# Minibinder variants against CCR4-NOT transcription complex subunit 11 from Enterobius vermicularis

Target sequence: MLFQQVDVPQEYLNRFISSCVQRCDDPTLTSASLCRQVRVICVFLSSLMRNKTWNVHPLSIELQSFALKYSNVREAASLYQAILIAMQSEIPKNETEVHPSLKAD

Starting binder: NFFFFFFSSSSPAAAILKLRSFFYSQGREILREIAEEDDDDDELEALEEDLATLLSAAAEDTLAALEEERRKQ

Predicted structure:
Amino acid sequence: MLFQQVDVPQEYLNRFISSCVQRCDDPTLTSASLCRQVRVICVFLSSLMRNKTWNVHPLSIELQSFALKYSNVREAASLYQAILIAMQSEIPKNETEVHPSLKAD
Amino acid sequence: NFFFFFFSSSSPAAAILKLRSFFYSQGREILREIAEEDDDDDELEALEEDLATLLSAAAEDTLAALEEERRKQ
């Protein structure tokens, strides 16, 4: 599958992603619908991080919080790992150890 | 660096419609894979409707946030 690049300002992409994530807080969603939305969002974002034109850094804290909130969902656990990997790849060649700090609230 | 961000979109609405369309196209492929993995083809239409609703709401939120920012300026 060829991953298409989206030619829009990164700020708009990031605001759009943030809105998708925040919409998972809709209290009218059933548990099944919520789980499906979370799964789709997480798999999509993991795939988007493979696209070298998207910089996850501005959203990293928000997306880590989202992934940890839904960490009972396999795809969210995978997203969390993908964010950690992407953050290391975006940092200059100063390889600093990252403290694993996981918090589920 | 503002020149770099001002290249292809003269309208926030146009950019946001591109984002919605892109996310829907990719999300449908992902939903089909998930439904196949879970043997849950009967839920696929409901999943696609939920995805379309989510993405339309996110597009409205994003446009509203950008318009509020412009008005403030």

All structures and binding effects here are model predictions, not experimental findings.

## 1. Glu69→Pro

Binder Glu69, in helix 2, forms a salt bridge with target Arg15 but also lies near the like-charged target Glu11. Summary for Glu69→Pro: a neutral change in predicted binding, so the starting design remains the running best. Proline makes no lasting contact. Losing an attraction and a repulsion together may roughly cancel out.

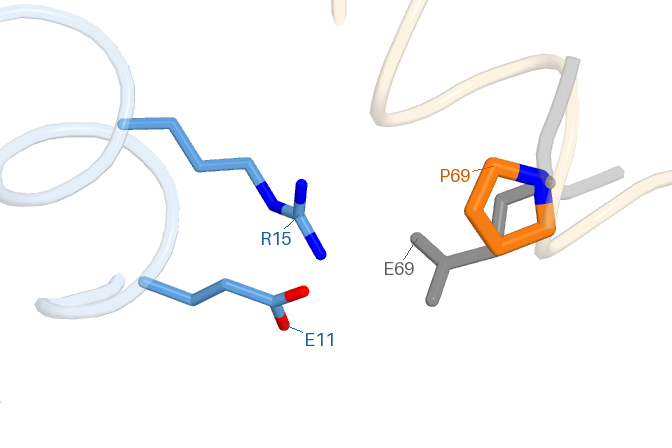
Glu69→Pro beside target Glu11 and Arg15, with the old side chain gray, the new one orange and target residues blue. These views use one predicted model apiece and draw its polar contacts as dashes; the text goes by what most predictions agree on, which may be fewer bonds.

## 2. Ala58→Gly + Leu66→Asn

In helix 2, Ala58 nestles against target Phe16, Ser19 and Cys20, while Leu66 rests on target Tyr12 and Arg15. Ala58→Gly + Leu66→Asn is a predicted loss for binding and is dropped. Both new residues only graze those partners. Reduced nonpolar contact is a likely cause, though the two mutations' shares cannot be separated.

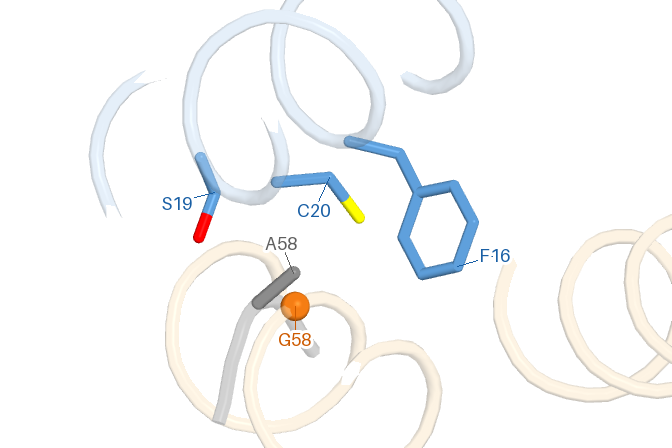
Ala58→Gly with target Phe16, Ser19 and Cys20.

## 3. Lys18→Leu + Glu43→Gln

Lys18, in helix 1, brushes target Asp7, and Glu43, in helix 2, forms a salt bridge with target Arg36. Once these mutations are made, the binder is expected to grip the target about as tightly as the running best, which stays. Neither replacement keeps a stable contact. Both charges seem dispensable, perhaps because exposed ion pairs gain little over contact with water.

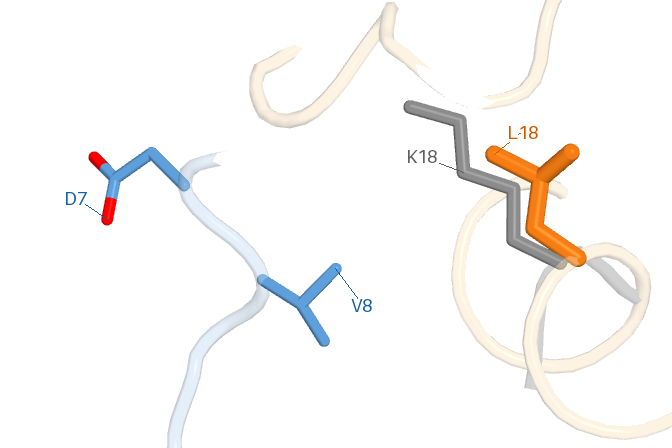
Lys18→Leu near target Asp7 and Val8.

## 4. Phe5→Ala

Phe5 sits in the binder's N-terminal loop without a lasting target contact. The model suggests that Phe5→Ala leaves affinity where it was, and it is not adopted. Alanine makes no contact either, so the aromatic ring probably adds little here.

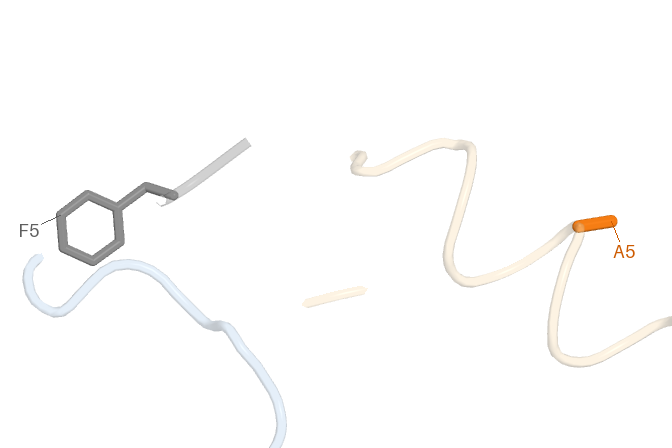
Phe5→Ala, with the old binder overlaid on the new pose and no target residue near enough to draw.

## 5. Phe7→His + Ala58→Gln

Loop residue Phe7 has no regular partner, whereas Ala58 meets target Phe16, Ser19 and Cys20. Carrying both mutations, the binder is predicted to bind far worse than the running best, and the pair is discarded. The model cannot place the binder reliably. Crowding by glutamine at position 58 is plausible, but this variant does not isolate it.

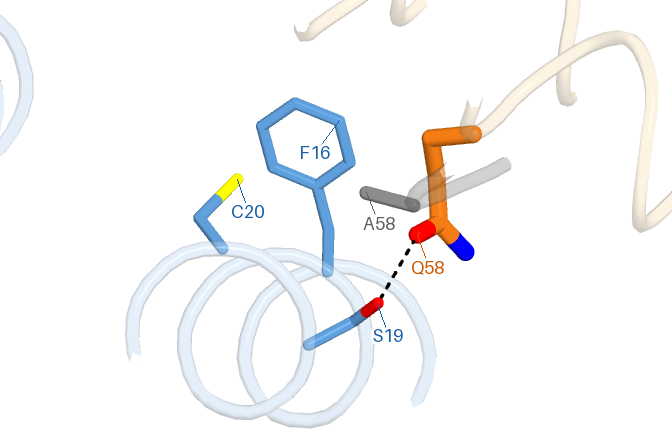
Ala58→Gln with target Phe16, Ser19 and Cys20.

## 6. Ala58→Glu

Here Ala58, facing target Phe16, Ser19 and Cys20, changes alone. Note: Ala58→Glu is expected to weaken the complex greatly, so alanine stays. Again no reliable binding arrangement emerges. Together with the glycine and glutamine variants, this suggests a snug site that a methyl group fills and a long polar side chain overflows.

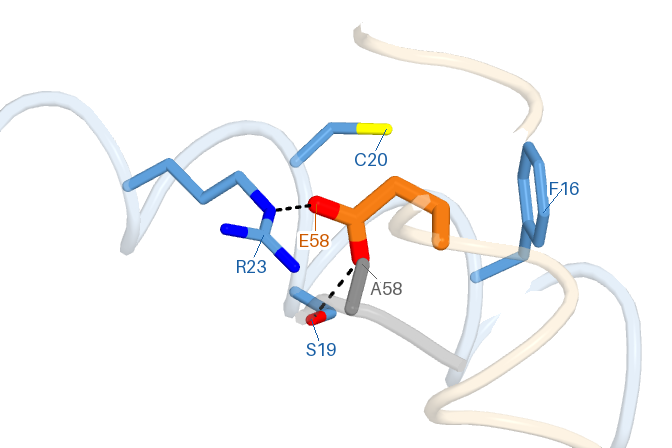
Ala58→Glu with target Phe16, Ser19, Cys20 and Arg23.

## 7. Ile34→Leu + Thr53→Arg

Ile34, in helix 1, leans on target Arg39, and Thr53, in helix 2, has no persistent target contact. Summary for Ile34→Leu + Thr53→Arg: a predicted improvement, and the new running best.

Leu34 still meets target Arg39, and Arg53 finds no partner. Binder Glu37 gains a salt bridge with target Arg74, though it also approaches the like-charged target Glu75. Both new residues favor helices more than their β-branched predecessors, which may help, but neither can be credited alone.

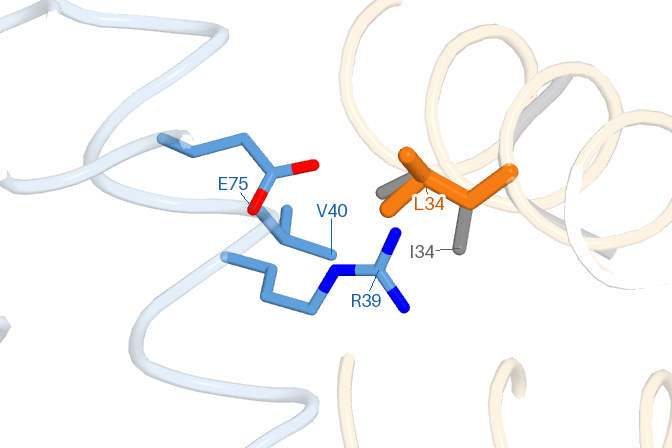
Ile34→Leu with target Arg39, Val40 and Glu75.

## 8. Phe23→Leu + Glu29→Met

In helix 1, Phe23 fits among target Leu13, Phe16, Ile17 and Phe44, while Glu29 has no stable contact. Phe23→Leu + Glu29→Met is a loss for computed binding and is not kept. Leu23 no longer reaches target Leu13 or Ile17, and Met29 picks up target Met1. An underfilled hydrophobic pocket is a reasonable explanation, although Met29 may also contribute.

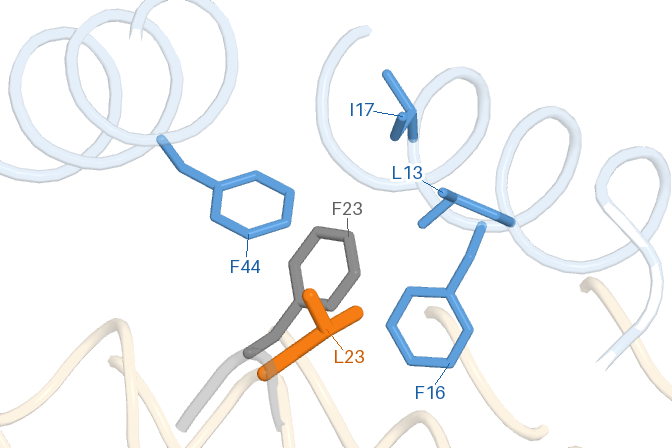
Phe23→Leu with target Leu13, Phe16, Ile17 and Phe44.

## 9. Leu19→Arg

Leu19, in helix 1, is surrounded by target Val8, Tyr12, Leu13 and Phe16. Once Leu19→Arg is made, the binder is predicted to grip far more loosely than the running best, so leucine stays. Arginine retains only target Tyr12, the binder shifts, and its Pro12 and Ala15 lose their hold. This nonpolar patch probably cannot bury a charge.

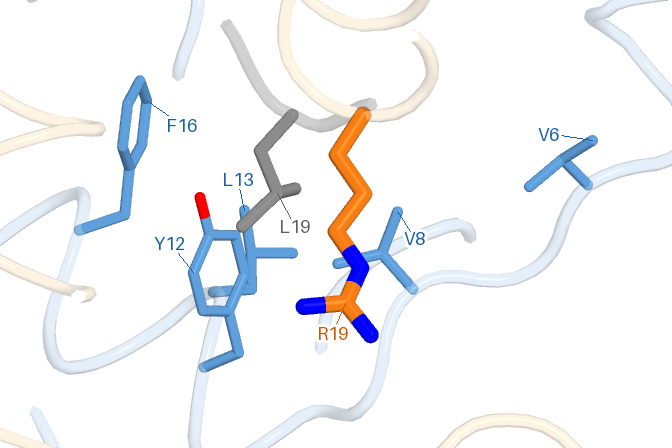
Leu19→Arg with target Val6, Val8, Tyr12, Leu13 and Phe16.

## 10. Asp50→Glu

Asp50, in helix 2, hydrogen-bonds to target Ser33. The model suggests that Asp50→Glu lowers affinity, and it is rejected. Glutamate keeps the bond and lies more closely against the serine, but binder Glu37 loses its bridge to target Arg74. The longer side chain may nudge the binder out of position, though the local contacts do not explain the loss.

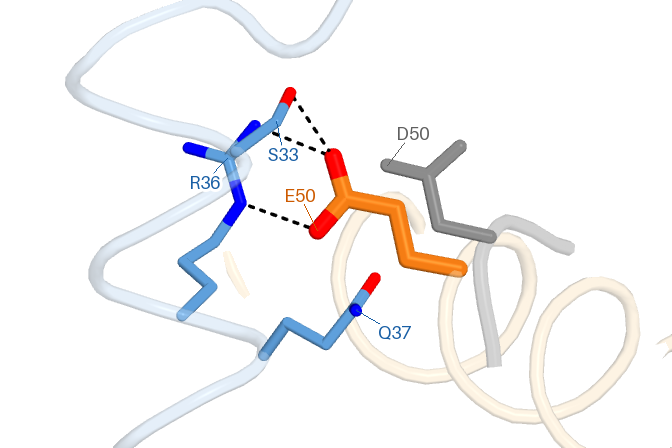
Asp50→Glu with target Ser33, Arg36 and Gln37.

## 11. Pro12→Ile + Ser25→Thr

In helix 1, Pro12 rests against target Tyr12, and Ser25 has no lasting contact. Carrying both mutations, the binder is modelled to bind like the running best, which is retained. Ile12 only skims the tyrosine, and Thr25 remains unpartnered. The proline contact appears to be peripheral.

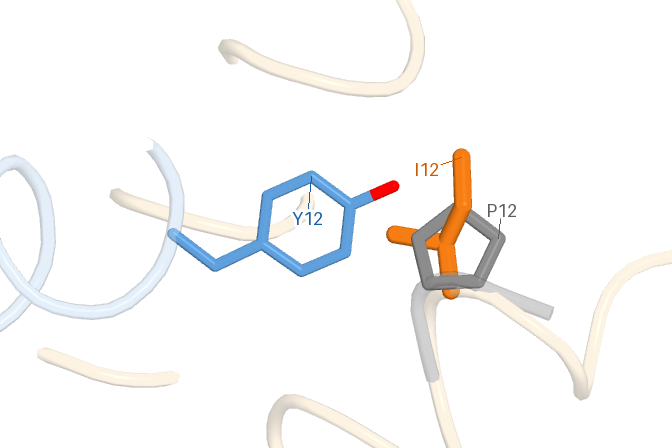
Pro12→Ile beside target Tyr12.

## 12. Ala59→Trp

Ala59, in helix 2, lightly touches target Phe16. Note: Ala59→Trp is expected to weaken the complex sharply, and it is discarded. Tryptophan gains no firmer contact, while binder Ala15, Phe22 and Phe23 lose target Val8, Val6 and Ile17, respectively. Since these losses fall on helix 1, the bulky ring may disturb how the binder's helices fit together.

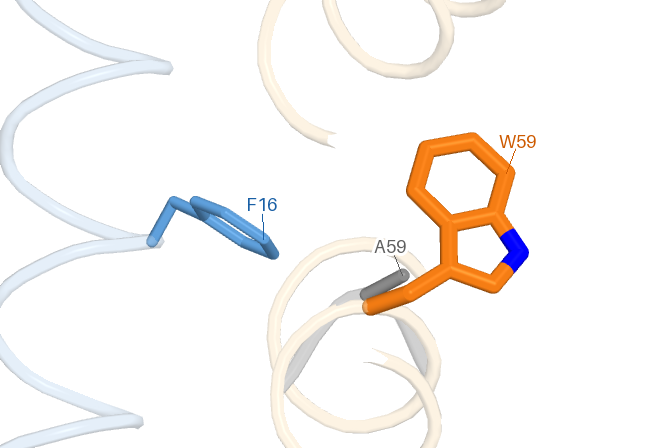
Ala59→Trp beside target Phe16.

## 13. Leu47→Tyr

Leu47, in helix 2, lies against target Arg36. Summary for Leu47→Tyr: an improvement in predicted binding, carried forward as the running best.

Tyrosine keeps that contact. Binder Leu31 and Leu34 now also close around target Arg36, whose salt bridge passes from binder Glu43 to Asp38. An aromatic ring suits arginine's flat, charged end, and may hold it where these neighbors can reach it.

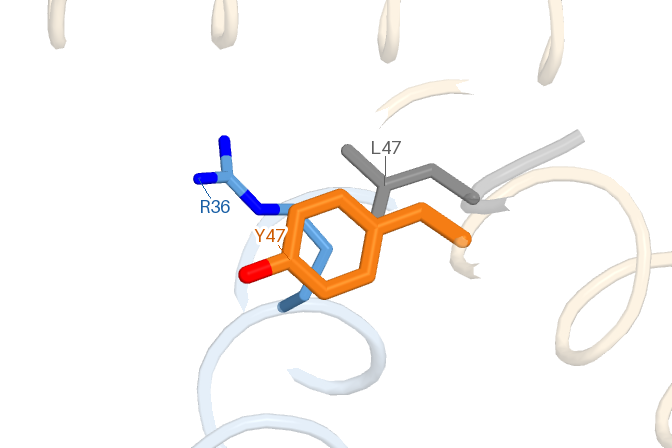
Leu47→Tyr beside target Arg36.

## 14. Gln26→Asn + Glu37→Arg

In helix 1, Gln26 contacts target Phe44, and Glu37 pairs with target Arg74 close to target Glu75. Gln26→Asn + Glu37→Arg is a predicted loss for binding and is set aside. Asn26 touches target Phe3 and Phe44, but Arg37 finds no partner. Binder Leu31, Leu34 and Asp38 all release target Arg36. Either mutation could be responsible.

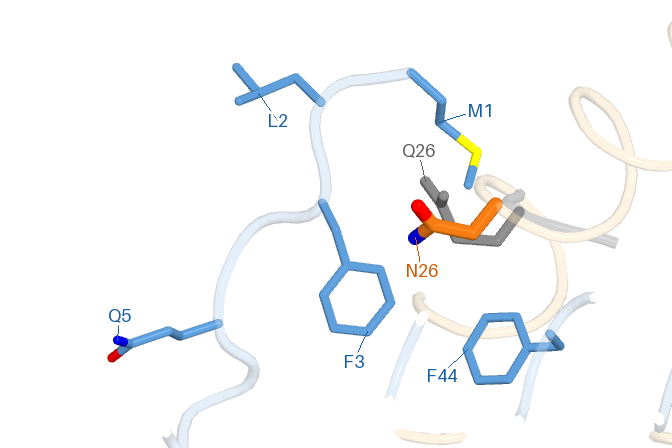
Gln26→Asn with target Met1, Leu2, Phe3, Gln5 and Phe44.

## 15. Gln26→Asn

Gln26, which lies against target Phe44, now changes alone. Once Gln26→Asn is made, the binder is expected to grip more loosely than the running best, so glutamine stays. Asparagine touches target Leu2 and Phe44, but binder Ile30 loses target Val40, and both leucines again leave target Arg36. The shortening is therefore costly even without Arg37, perhaps because it reseats helix 1.

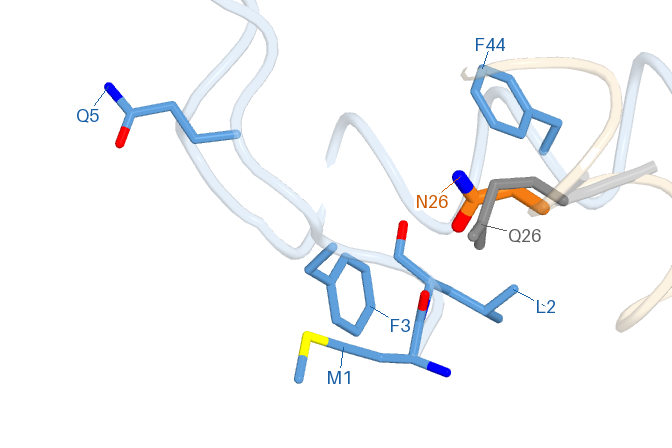
Gln26→Asn alone, with target Met1, Leu2, Phe3, Gln5 and Phe44.

## 16. Leu19→Met

Leu19 occupies the patch formed by target Val8, Tyr12, Leu13 and Phe16. The model suggests that Leu19→Met leaves affinity about the same, and the running best stands. Methionine keeps all these partners except Val8. Set against the arginine variant, this implies that nonpolar character matters more here than exact shape.

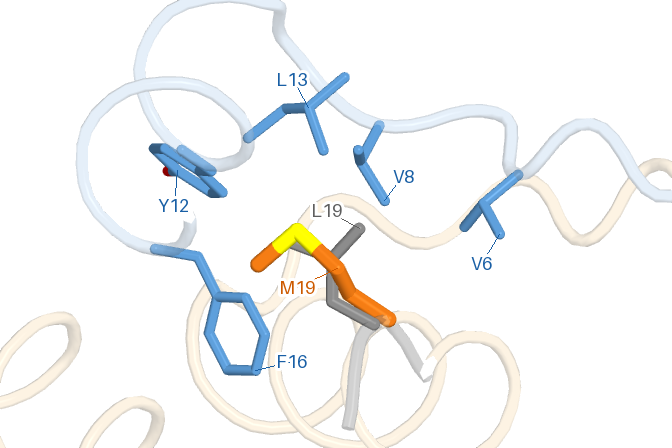
Leu19→Met with target Val6, Val8, Tyr12, Leu13 and Phe16.

## 17. Ala57→Gly

Ala57, in helix 2, sits against target Arg23. Carrying Ala57→Gly, the binder is predicted to bind much worse than the running best, so alanine is kept. Glycine makes a backbone hydrogen bond to that arginine, but binder Ile30 loses target Val40, and binder Leu31 and Leu34 lose target Arg36. Removing the methyl group probably costs both packing and helix stability.

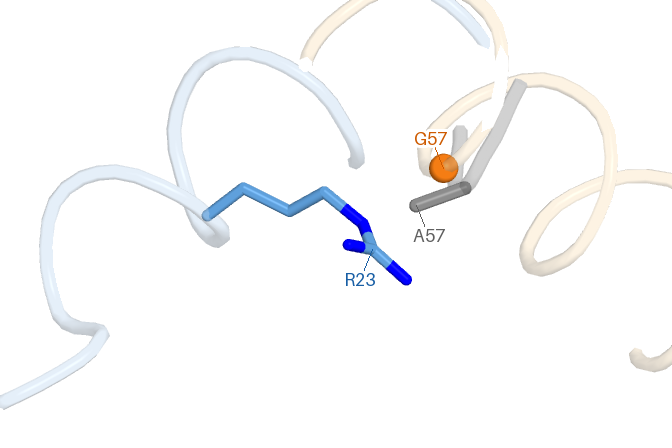
Ala57→Gly beside target Arg23.

## 18. Phe3→Ala

Binder Phe3, in the N-terminal loop, has no persistent target contact. Note: Phe3→Ala is expected to leave the complex essentially unchanged, and it is not taken up. Alanine is equally uninvolved, suggesting that this position lies outside the interface.

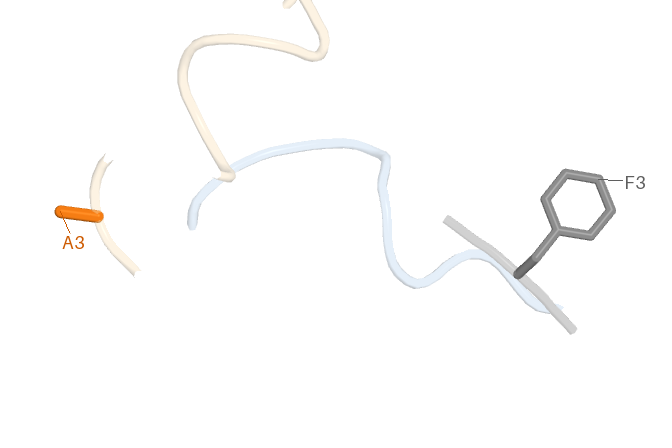
Phe3→Ala, with the old binder superimposed on the new pose and no target residue within drawing range.

## 19. Phe4→Ala + Ala57→Gly

Loop residue Phe4 has no regular partner, while Ala57 meets target Arg23. Summary for Phe4→Ala + Ala57→Gly: a predicted setback, and neither is kept. Ala4 makes no contact, and Gly57 repeats its backbone bond and the losses at target Val40 and Arg36. Glycine is the likely cause, since it is harmful alone. The contacts do not explain why the drop is milder here.

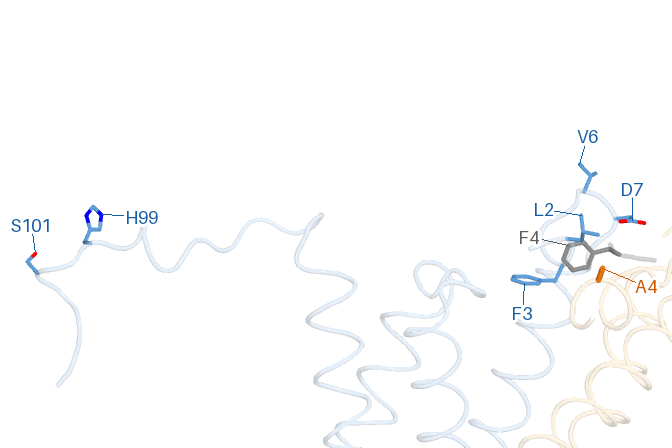
Phe4→Ala with target Leu2, Phe3, Val6, Asp7, His99 and Ser101.

## The final design and what the target favors

The overall best is variant 13, which carries Ile34→Leu + Thr53→Arg + Leu47→Tyr. It is predicted to bind far better than the starting design, with a confidently modelled interface.

Final binder: NFFFFFFSSSSPAAAILKLRSFFYSQGREILRELAEEDDDDDELEAYEEDLARLLSAAAEDTLAALEEERRKQ

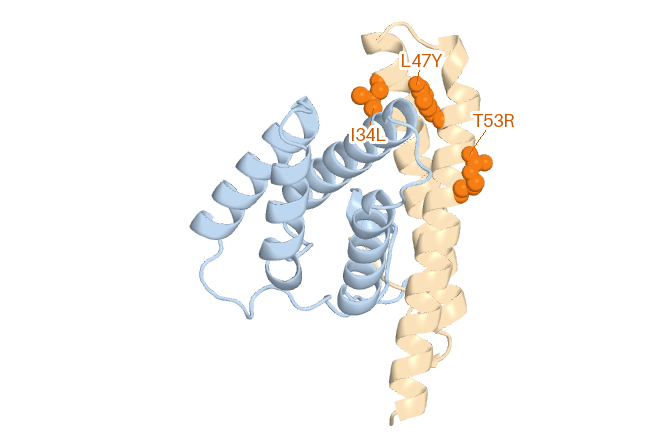
The final complex, with the target pale blue, the binder pale orange and side chains that differ from the start as orange spheres.

The predictions favor a hydrophobic face on binder helix 1, covering target Tyr12, Leu13, Phe16, Ile17 and Phe44. Binder position 19 accepts leucine or methionine, and position 23 appears to suit phenylalanine, although its replacement is only tested in a pair. Glutamine is preferred over asparagine at 26.

On helix 2, the predictions favor alanine at 57, 58 and 59, close to target Arg23, Ser19 and Phe16, and aspartate over glutamate at 50. Around target Arg36 they favor binder Tyr47, supported by Leu31, Leu34 and Asp38. Leu34 and Arg53 are favored as a pair.

The changes tried at binder positions 3, 5, 12, 18, 25, 43 and 69 make little predicted difference. The ones to avoid are arginine at 19, glycine at 57, a long polar side chain at 58 and tryptophan at 59.